Interviewer: A phenylalanine offers its aromatic ring from one strand of this site. What protein does it belong to?

Designer: A phage tail tube protein from Bacillaceae, possibly just one domain of it. All the structures and binding changes we discuss are computed, and none is an experimental observation.

Interviewer: Here is the target sequence: MAVGQKQAGVDVIVKVGEPSIAVGGQSGATINRSMNVIETTDKTSNGWVTKIGGTKEWSVEMDAFMVVGDAGYKAMNQAFKDRAEVDVEVEVAGFLFQGKALISDFPIEAPQDDAVTFSVTLEGTGELVESDATTATA

And here is the starting design, a 65-residue minibinder: SNLMTKAQKRLRLATIRSRKRETRKDIRIAKGYVAKGSKKIEKALRMLQNRLAYLSQQEAAVEAQ

Structure prediction before any mutation:
Amino acid sequence: MAVGQKQAGVDVIVKVGEPSIAVGGQSGATINRSMNVIETTDKTSNGWVTKIGGTKEWSVEMDAFMVVGDAGYKAMNQAFKDRAEVDVEVEVAGFLFQGKALISDFPIEAPQDDAVTFSVTLEGTGELVESDATTATA
Amino acid sequence: SNLMTKAQKRLRLATIRSRKRETRKDIRIAKGYVAKGSKKIEKALRMLQNRLAYLSQQEAAVEAQ
Repeated sequence: MAVGQKQAGVDVIVKVGEPSIAVGGQSGATINRSMNVIETTDKTSNGWVTKIGGTKEWSVEMDAFMVVGDAGYKAMNQAFKDRAEVDVEVEVAGFLFQGKALISDFPIEAPQDDAVTFSVTLEGTGELVESDATTATA
Repeated sequence: SNLMTKAQKRLRLATIRSRKRETRKDIRIAKGYVAKGSKKIEKALRMLQNRLAYLSQQEAAVEAQ
């Protein structure tokens, strides 16, 4: 089992921007959440490692094939060019995750005789808020 | 209690239905590539079909409220 195993879901839907726009052609996405763990071991630990939680961070990695004229792709491309934060929304099995992120990686693969595909790494900045997707659209 | 108003229900259904239309469009495009032999897009097609099934389940759940 690899350390830091990414969270994956069959029905992950990535939306970006304001208003929130679904990214067409999505073939997969992963939400990563991690916490820096700070060792506090000292004389009172009685020979055992003690630790406390440090800062938390999150990211989203998404793969898609290119859909001509896709508004979600256009929003991400514009944010990348502008070095701007995007509003990120990910729906997984009825749970909604929302936050702001920067696009740190945005490769495009354009093979001669197959679909154009791209990937996006969204590095979260600030809080990742979790809510029930059935109440988030009111 | 988590009862939605009629307006909230209509908005949620409209959102789900819009997502279903986009997903069906994506499925159509993906099927074209798979028919040409794309192994990479086969995974994308399966994910899109699962998404459509998920959205249909969500639609039914909201309609039942």

Do Lys25Glu and Asp26Gln in its first helix, with Ala44Gly in its second, make it a weaker binder?

Designer: Yes, weaker by prediction. Neither version can be placed reliably on the target, so contacts offer no explanation. The starting design remains our template, the best so far, on which each new design is built.

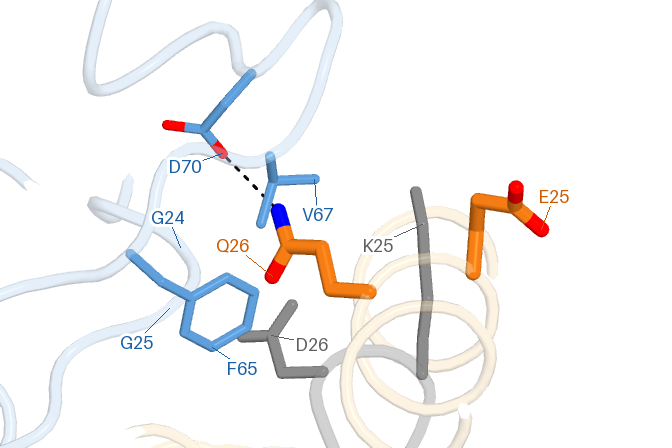
Asp26Gln and Lys25Glu with target Gly24, Gly25, Phe65, Val67 and Asp70, showing old side chains in gray, new ones in orange and target residues in blue. Throughout, dashed lines are the polar contacts of just the one model drawn; the text goes by what most predictions agree on, which may be fewer bonds.

Interviewer: What's the effect of Ala30Ile in the first helix and Tyr54Ala in the second?

Designer: Negative, as modelled. One adds bulk and the other removes a ring, but the binder's position is still too uncertain to say which matters. Neither is kept.

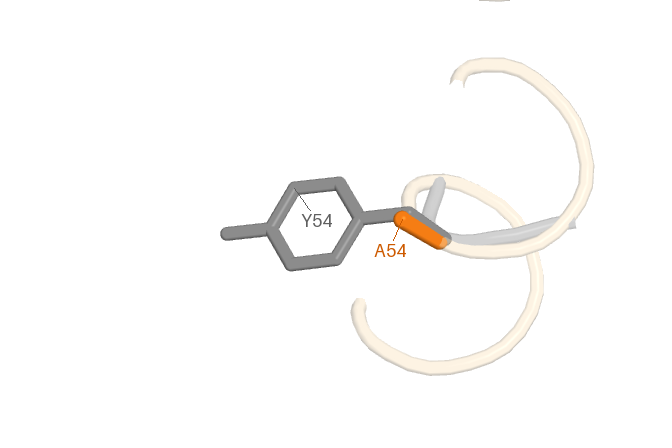
Tyr54Ala, with the old binder laid onto the new pose and no target residue close enough to draw.

Interviewer: How would you describe the impact of Glu22Thr and Lys25Arg, both in the first helix?

Designer: Most likely positive for predicted binding. A credible pose now emerges, with Arg25 brushing target Gly24, Val67 and Asp70, while Thr22 has no lasting partner. Arginine near an aspartate, with one acid fewer on the binder, makes electrostatic sense, though I can't divide the credit. Both mutations enter the template.

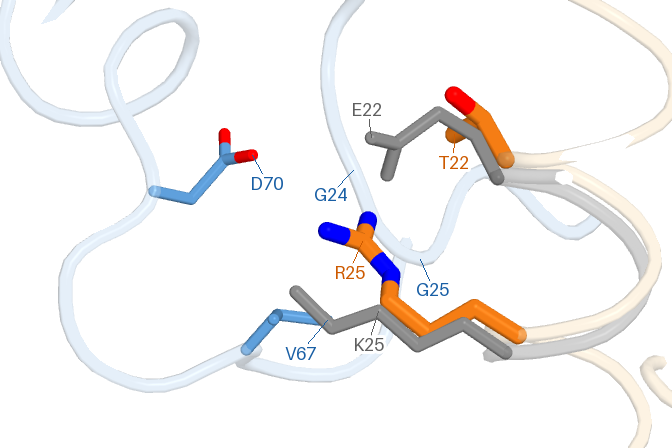
Lys25Arg and Glu22Thr with target Gly24, Gly25, Val67 and Asp70.

Interviewer: Do Ser38Tyr, in the loop between the helices, and Arg51Leu, in the second helix, weaken binding?

Designer: Yes, they're predicted to. Leucine still touches target Asp11 and Ile13, but cannot reproduce arginine's salt bridge to Asp11 or its hydrogen bond to the Val12 backbone. Tyr38 rests against target Asp113, Asp114 and Ala115, losing serine's hydrogen bond to Asp114. Binder Lys40 also loses its salt bridge to target Glu109. The template stays.

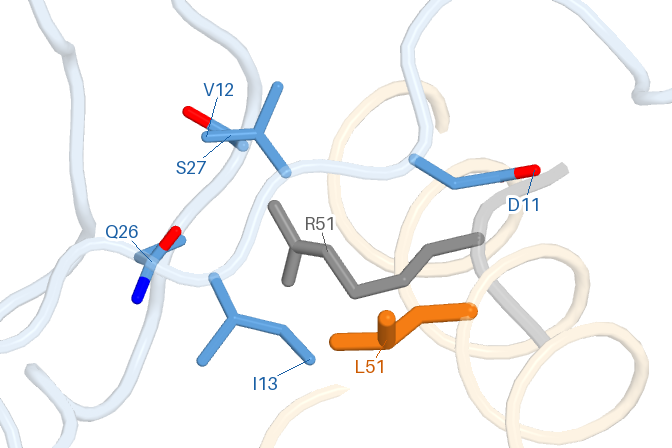
Arg51Leu with target Asp11, Val12, Ile13, Gln26 and Ser27.

Interviewer: What's the effect of Ile41Gln in the second helix and Gln65Arg at the binder's tail?

Designer: Strongly negative in the prediction, with no dependable pose left. Binder Ile41 lies against target Ala115 and Phe65, the ring you mentioned, whereas binder Gln65 has no regular contact. I suspect a polar amide suits that greasy patch poorly. We keep neither.

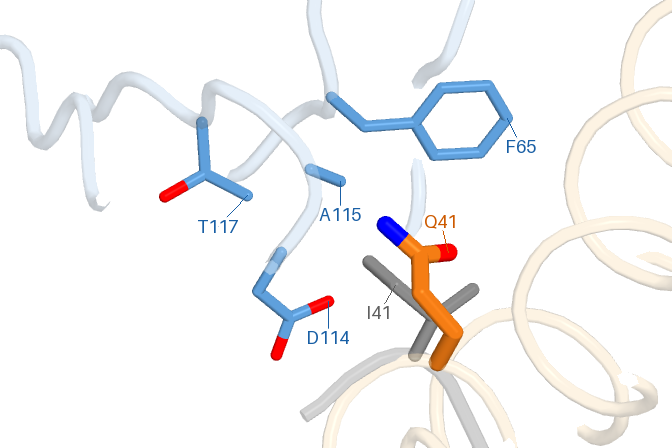
Ile41Gln laid onto the earlier pose, with target Phe65, Asp114, Ala115 and Thr117.

Interviewer: How would you describe Arg19Thr in the first helix, Ala44Ile in the second and Gln65Ile at the tail?

Designer: Very positive, by the computed result. Binder position 19 moves from target Ile13 to Ala22, and binder Tyr54 now meets Ile13. Ile44 brings more hydrocarbon to alanine's partners, target Ser27 and Phe65, and the previously unengaged tail reaches target Thr134. Binder Ala30 and Lys40 lose contacts, but better packing overall may outweigh that. All three join the template, with no single one credited.

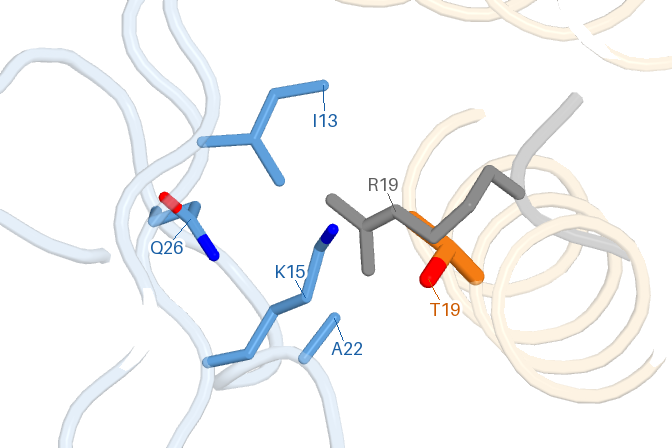
Arg19Thr with target Ile13, Lys15, Ala22 and Gln26.

Interviewer: Do Arg12Tyr in the first helix, plus Tyr54His and Gln58Met in the second, make a weaker binder?

Designer: Yes, weaker is the expectation. Arg12 sits near the like-charged target Lys15, but forms a salt bridge with Glu91 and a hydrogen bond to the Ala133 backbone. Tyrosine merely leans on target Ala133 and Thr134. His54 gives up tyrosine's hydrogen bonds to target Glu91 and the Gly94 backbone, and position 58 is marginal either way. Leaving Glu91 without these partners is a plausible cost, and the template stands.

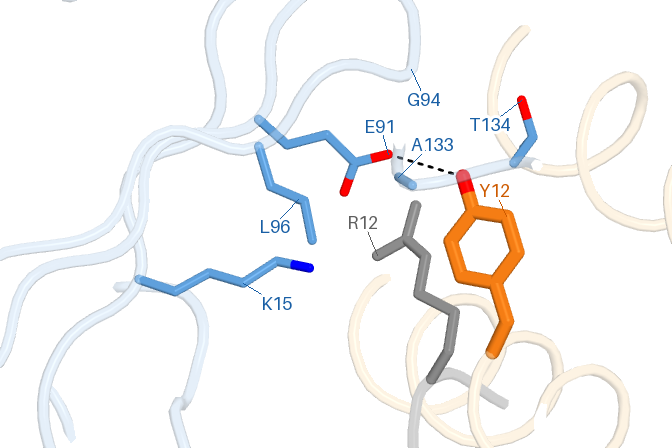
Arg12Tyr with target Lys15, Glu91, Ala133 and Thr134.

Interviewer: What about Leu48Val, Arg51Tyr and Tyr54Ala, all along the second helix?

Designer: Negative, and heavily so in the model. The pose becomes unreliable. In the template, Leu48 touches target Phe65, Arg51 pairs with target Asp11 and bonds to the Gln26 backbone, and Tyr54 engages target Ile13 and Glu91. Shortening two side chains and removing a charge probably undermines much of this face. They're discarded.

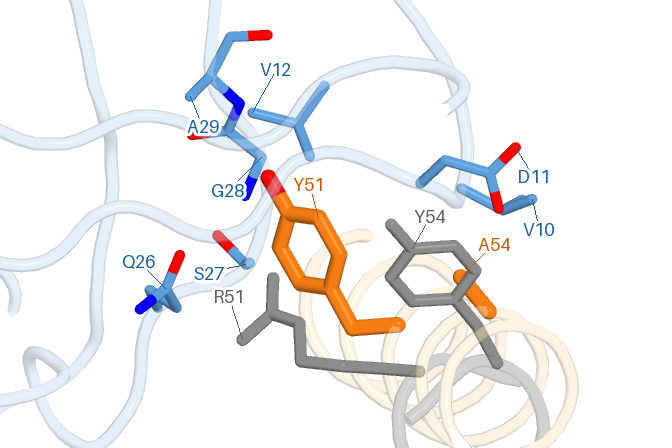
Arg51Tyr and Tyr54Ala with target Asp11, Val12, Gln26 and Ser27.

Interviewer: How would you describe the impact of Asp26Asn and Arg51His?

Designer: Most likely very negative, and the model finds no convincing placement. Binder Asp26 normally nestles against target Gly24 and hydrogen-bonds to the Gly25 backbone. Asparagine has its size without its charge, while histidine, short and mostly neutral, is a poor substitute for arginine beside target Asp11. Either could be responsible, and neither stays.

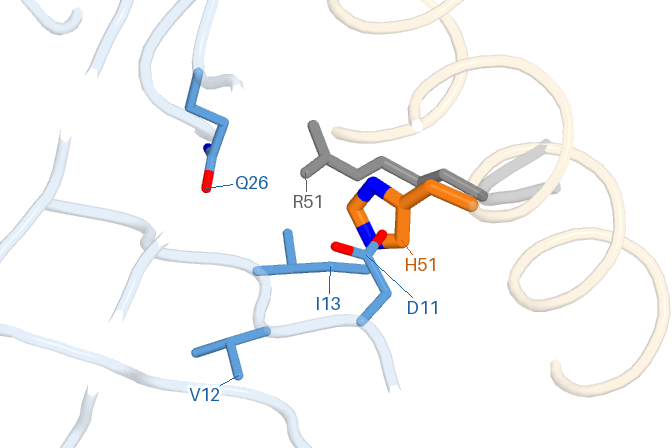
Arg51His laid onto the earlier pose, with target Asp11, Val12, Ile13 and Gln26.

Interviewer: Do Asn2His, near the binder's start, and Tyr54His weaken binding?

Designer: Yes, according to the prediction. Asn2 only grazes target Thr134 to Ala136, and histidine loses even that. His54 just skims target Asp11, abandoning Ile13, Glu91 and Gly94. Tyrosine's longer reach and hydroxyl seem useful here, although binder Met4, Arg12 and Thr15 shed contacts too. The template is unchanged.

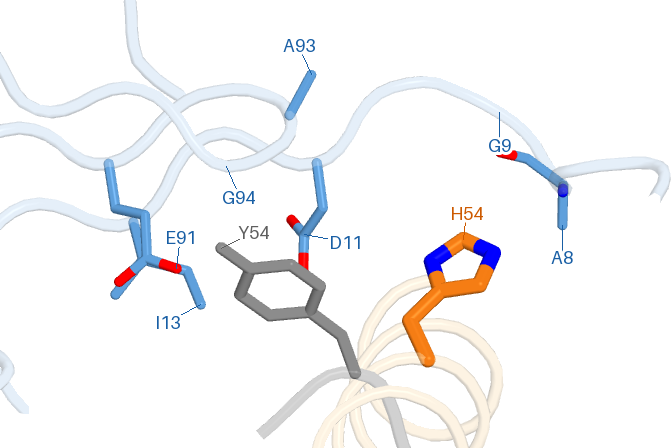
Tyr54His with target Asp11, Ile13, Glu91, Ala93 and Gly94.

Interviewer: What's the effect of combining Arg12Tyr with Arg51Leu?

Designer: Sharply negative, as computed, and no trustworthy pose survives. Neutral side chains can't supply the salt bridges to target Glu91 and Asp11, so the binder probably loses an anchor on each helix. We leave both out.

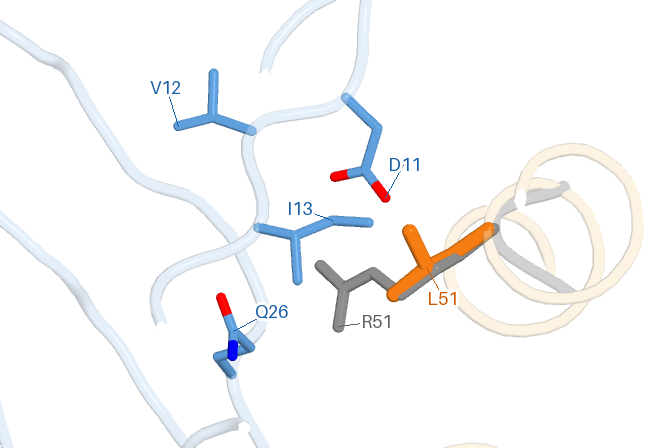
Arg51Leu laid onto the earlier pose, with target Asp11, Val12, Ile13 and Gln26.

Interviewer: And how would you describe Arg51Leu with Ala61Ser, late in the second helix?

Designer: Very negative, the model suggests. Leu51 retains target Ile13 but lets go of Asp11 and Gln26, and other contacts rearrange. Ser61 loses only a faint touch on target Thr134. That points toward the missing arginine, without isolating it. The template holds.

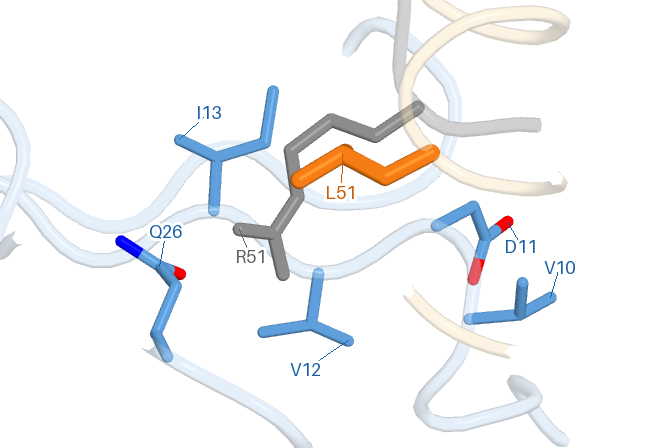
Arg51Leu with target Val10, Asp11, Val12, Ile13 and Gln26.

Interviewer: Do Tyr33Thr in the first helix and Leu55Ile in the second make binding weaker?

Designer: Yes, predicted binding drops. Tyr33 reaches target Ala115, and the shorter threonine falls away from it. Position 55 meets target Ile13 with either isomer, while binder Thr15 slips off target Lys15. Lost reach at 33 is a reasonable guess. Neither is adopted.

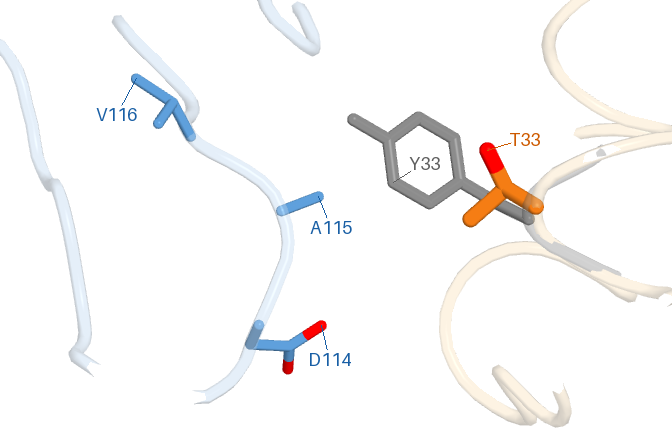
Tyr33Thr with target Asp114, Ala115 and Val116.

Interviewer: What do Arg12Tyr and Arg25Leu do together?

Designer: Harm, and the predicted loss is large. Tyr12 again lies against target Ala133 and Thr134 without bridging to Glu91. The template's Arg25 rests on target Val67 and pairs with Asp70, while leucine only grazes Val67. Hydrophobic contact apparently can't replace these charge pairs, so the arginines stay.

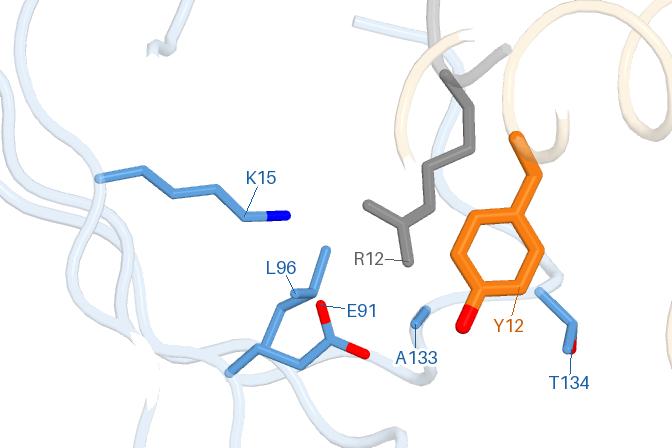
Arg12Tyr with target Lys15, Glu91, Leu96, Ala133 and Thr134.

Interviewer: How would you describe the impact of Arg25Tyr, Ala30Pro and Ile44Val?

Designer: Negative, most likely, going by the model. Tyr25 engages neither target Val67 nor Asp70. Pro30 loses alanine's light touch on target Phe65 and may distort the helix. Val44 keeps target Ser27 but no longer reaches Phe65, and binder Leu48 comes off that ring as well. None goes forward.

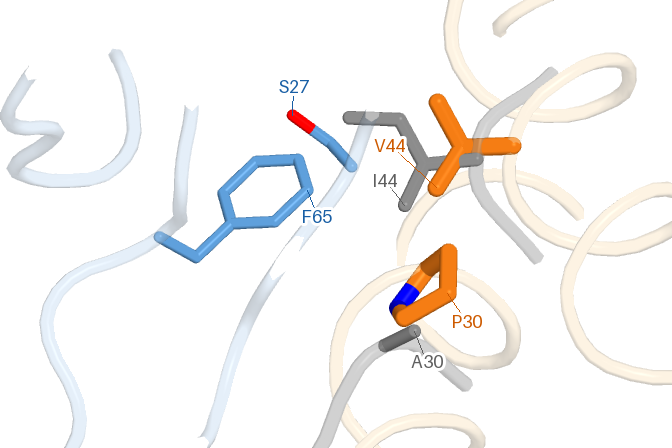
Ile44Val and Ala30Pro with target Ser27 and Phe65.

Interviewer: Do Ile41Tyr and Leu48Met, both in the second helix, make this a weaker binder?

Designer: No, a stronger one by prediction. Tyr41 keeps isoleucine's partners, target Phe65 and Ala115, but offers them a broad aromatic surface. Flexible Met48 holds Phe65 and adds target Gly25. I infer a better fit around the ring, even though binder Ile44 loses touch with it and binder Ser38 loses its hydrogen bond to target Asp114. The pair enters the template.

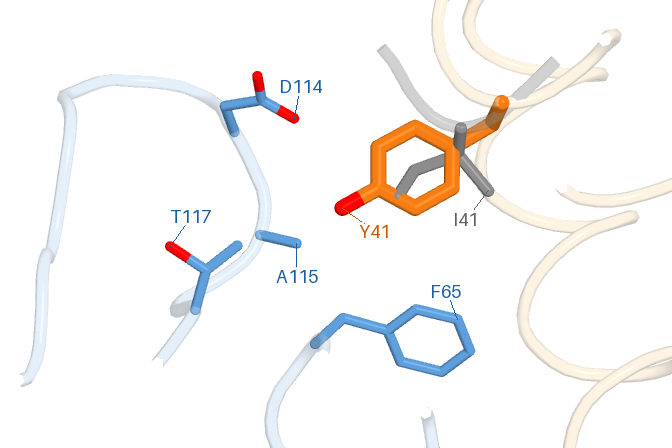
Ile41Tyr with target Phe65, Asp114, Ala115 and Thr117.

Interviewer: What's the effect of Met4Leu, in the binder's opening loop, and Asp26Gln?

Designer: Strongly negative in the calculation, leaving the pose unresolved. Met4 lies along target Thr134 and Thr135, and Asp26 bonds to the target's Gly25 backbone. A short carboxylate may suit that loop better than an amide, which would also fit the asparagine design, but leucine could contribute. Both are dropped.

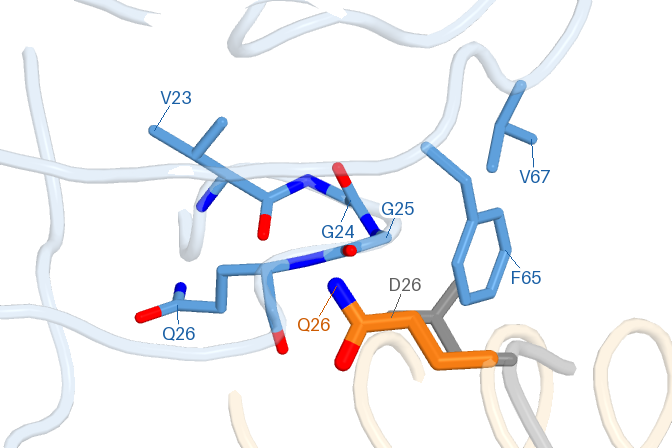
Asp26Gln laid onto the earlier pose, with target Gly24, Gly25, Gln26, Phe65 and Val67.

Interviewer: How would you describe Thr15Arg and Ile29Val in the first helix, with Met48Arg in the second?

Designer: Very negative for expected binding. Thr15 sits against target Lys15, whereas arginine only skims Ser20 and Glu89. Val29 keeps target Phe65 but loses Val67. Arg48 leaves target Gly25 and Phe65 to bond with Asp11 and the Gln26 backbone. That new salt bridge apparently can't offset the lost packing and binder Arg12's broken bridge to target Glu91. The template remains.

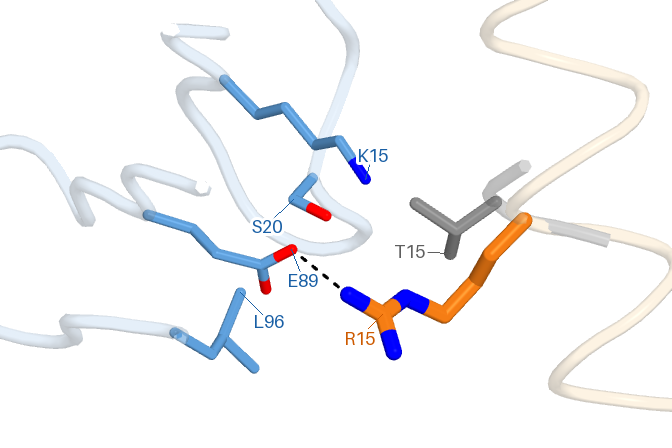
Thr15Arg with target Lys15, Ser20, Glu89 and Leu96.

Interviewer: Do Arg12Met and Arg25Asn weaken binding?

Designer: Yes, the prediction is weaker. Met12 settles against target Thr134 and Thr135, and Asn25 hardly reaches target Val67. The salt bridges to target Glu91 and Asp70 both vanish, which probably explains the decline. Neither mutation is retained.

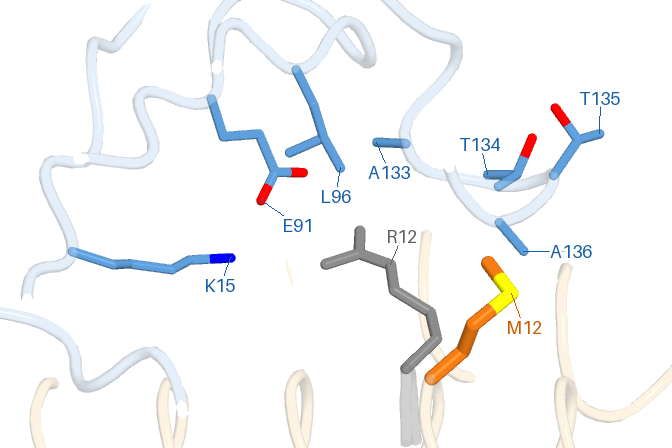
Arg12Met with target Lys15, Glu91, Ala133, Thr134 and Thr135.

Interviewer: Which design comes out best overall?

Designer: The template carrying Arg19Thr, Glu22Thr, Lys25Arg, Ile41Tyr, Ala44Ile, Leu48Met and Gln65Ile. It has a confidently modelled interface and is predicted to bind far better than the start.

Its sequence is: SNLMTKAQKRLRLATIRSTKRTTRRDIRIAKGYVAKGSKKYEKILRMMQNRLAYLSQQEAAVEAI

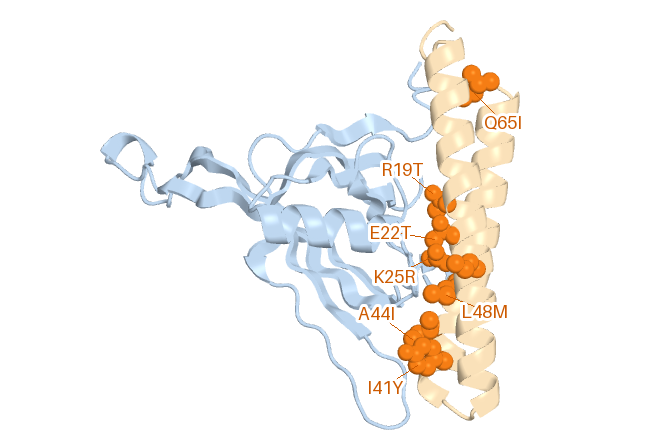
The whole final complex, with the target pale blue, the binder pale orange and side chains that differ from the start as orange spheres.

Interviewer: So what does this target want from a binder?

Designer: The predictions favor a hydrophobic cover for target Phe65 and nearby Val67 and Ala115, supplied by binder Ile29, Tyr33, Tyr41 and Met48, with Ile44 against target Ser27. Around it, they favor arginines at binder positions 12, 25 and 51, paired with target Glu91, Asp70 and Asp11 respectively. They also favor binder Asp26 at the target's Gly25 backbone, and binder Tyr54 spanning target Ile13, Glu91 and Gly94.

Interviewer: And what should a design avoid?

Designer: The predictions disfavor neutral replacements for those arginines, amides at binder position 26, smaller side chains at 33 or 54, and polar or shortened ones around target Phe65. Every design changes several residues at once, so these preferences are inferences, firmest where they recur, as with binder Arg51.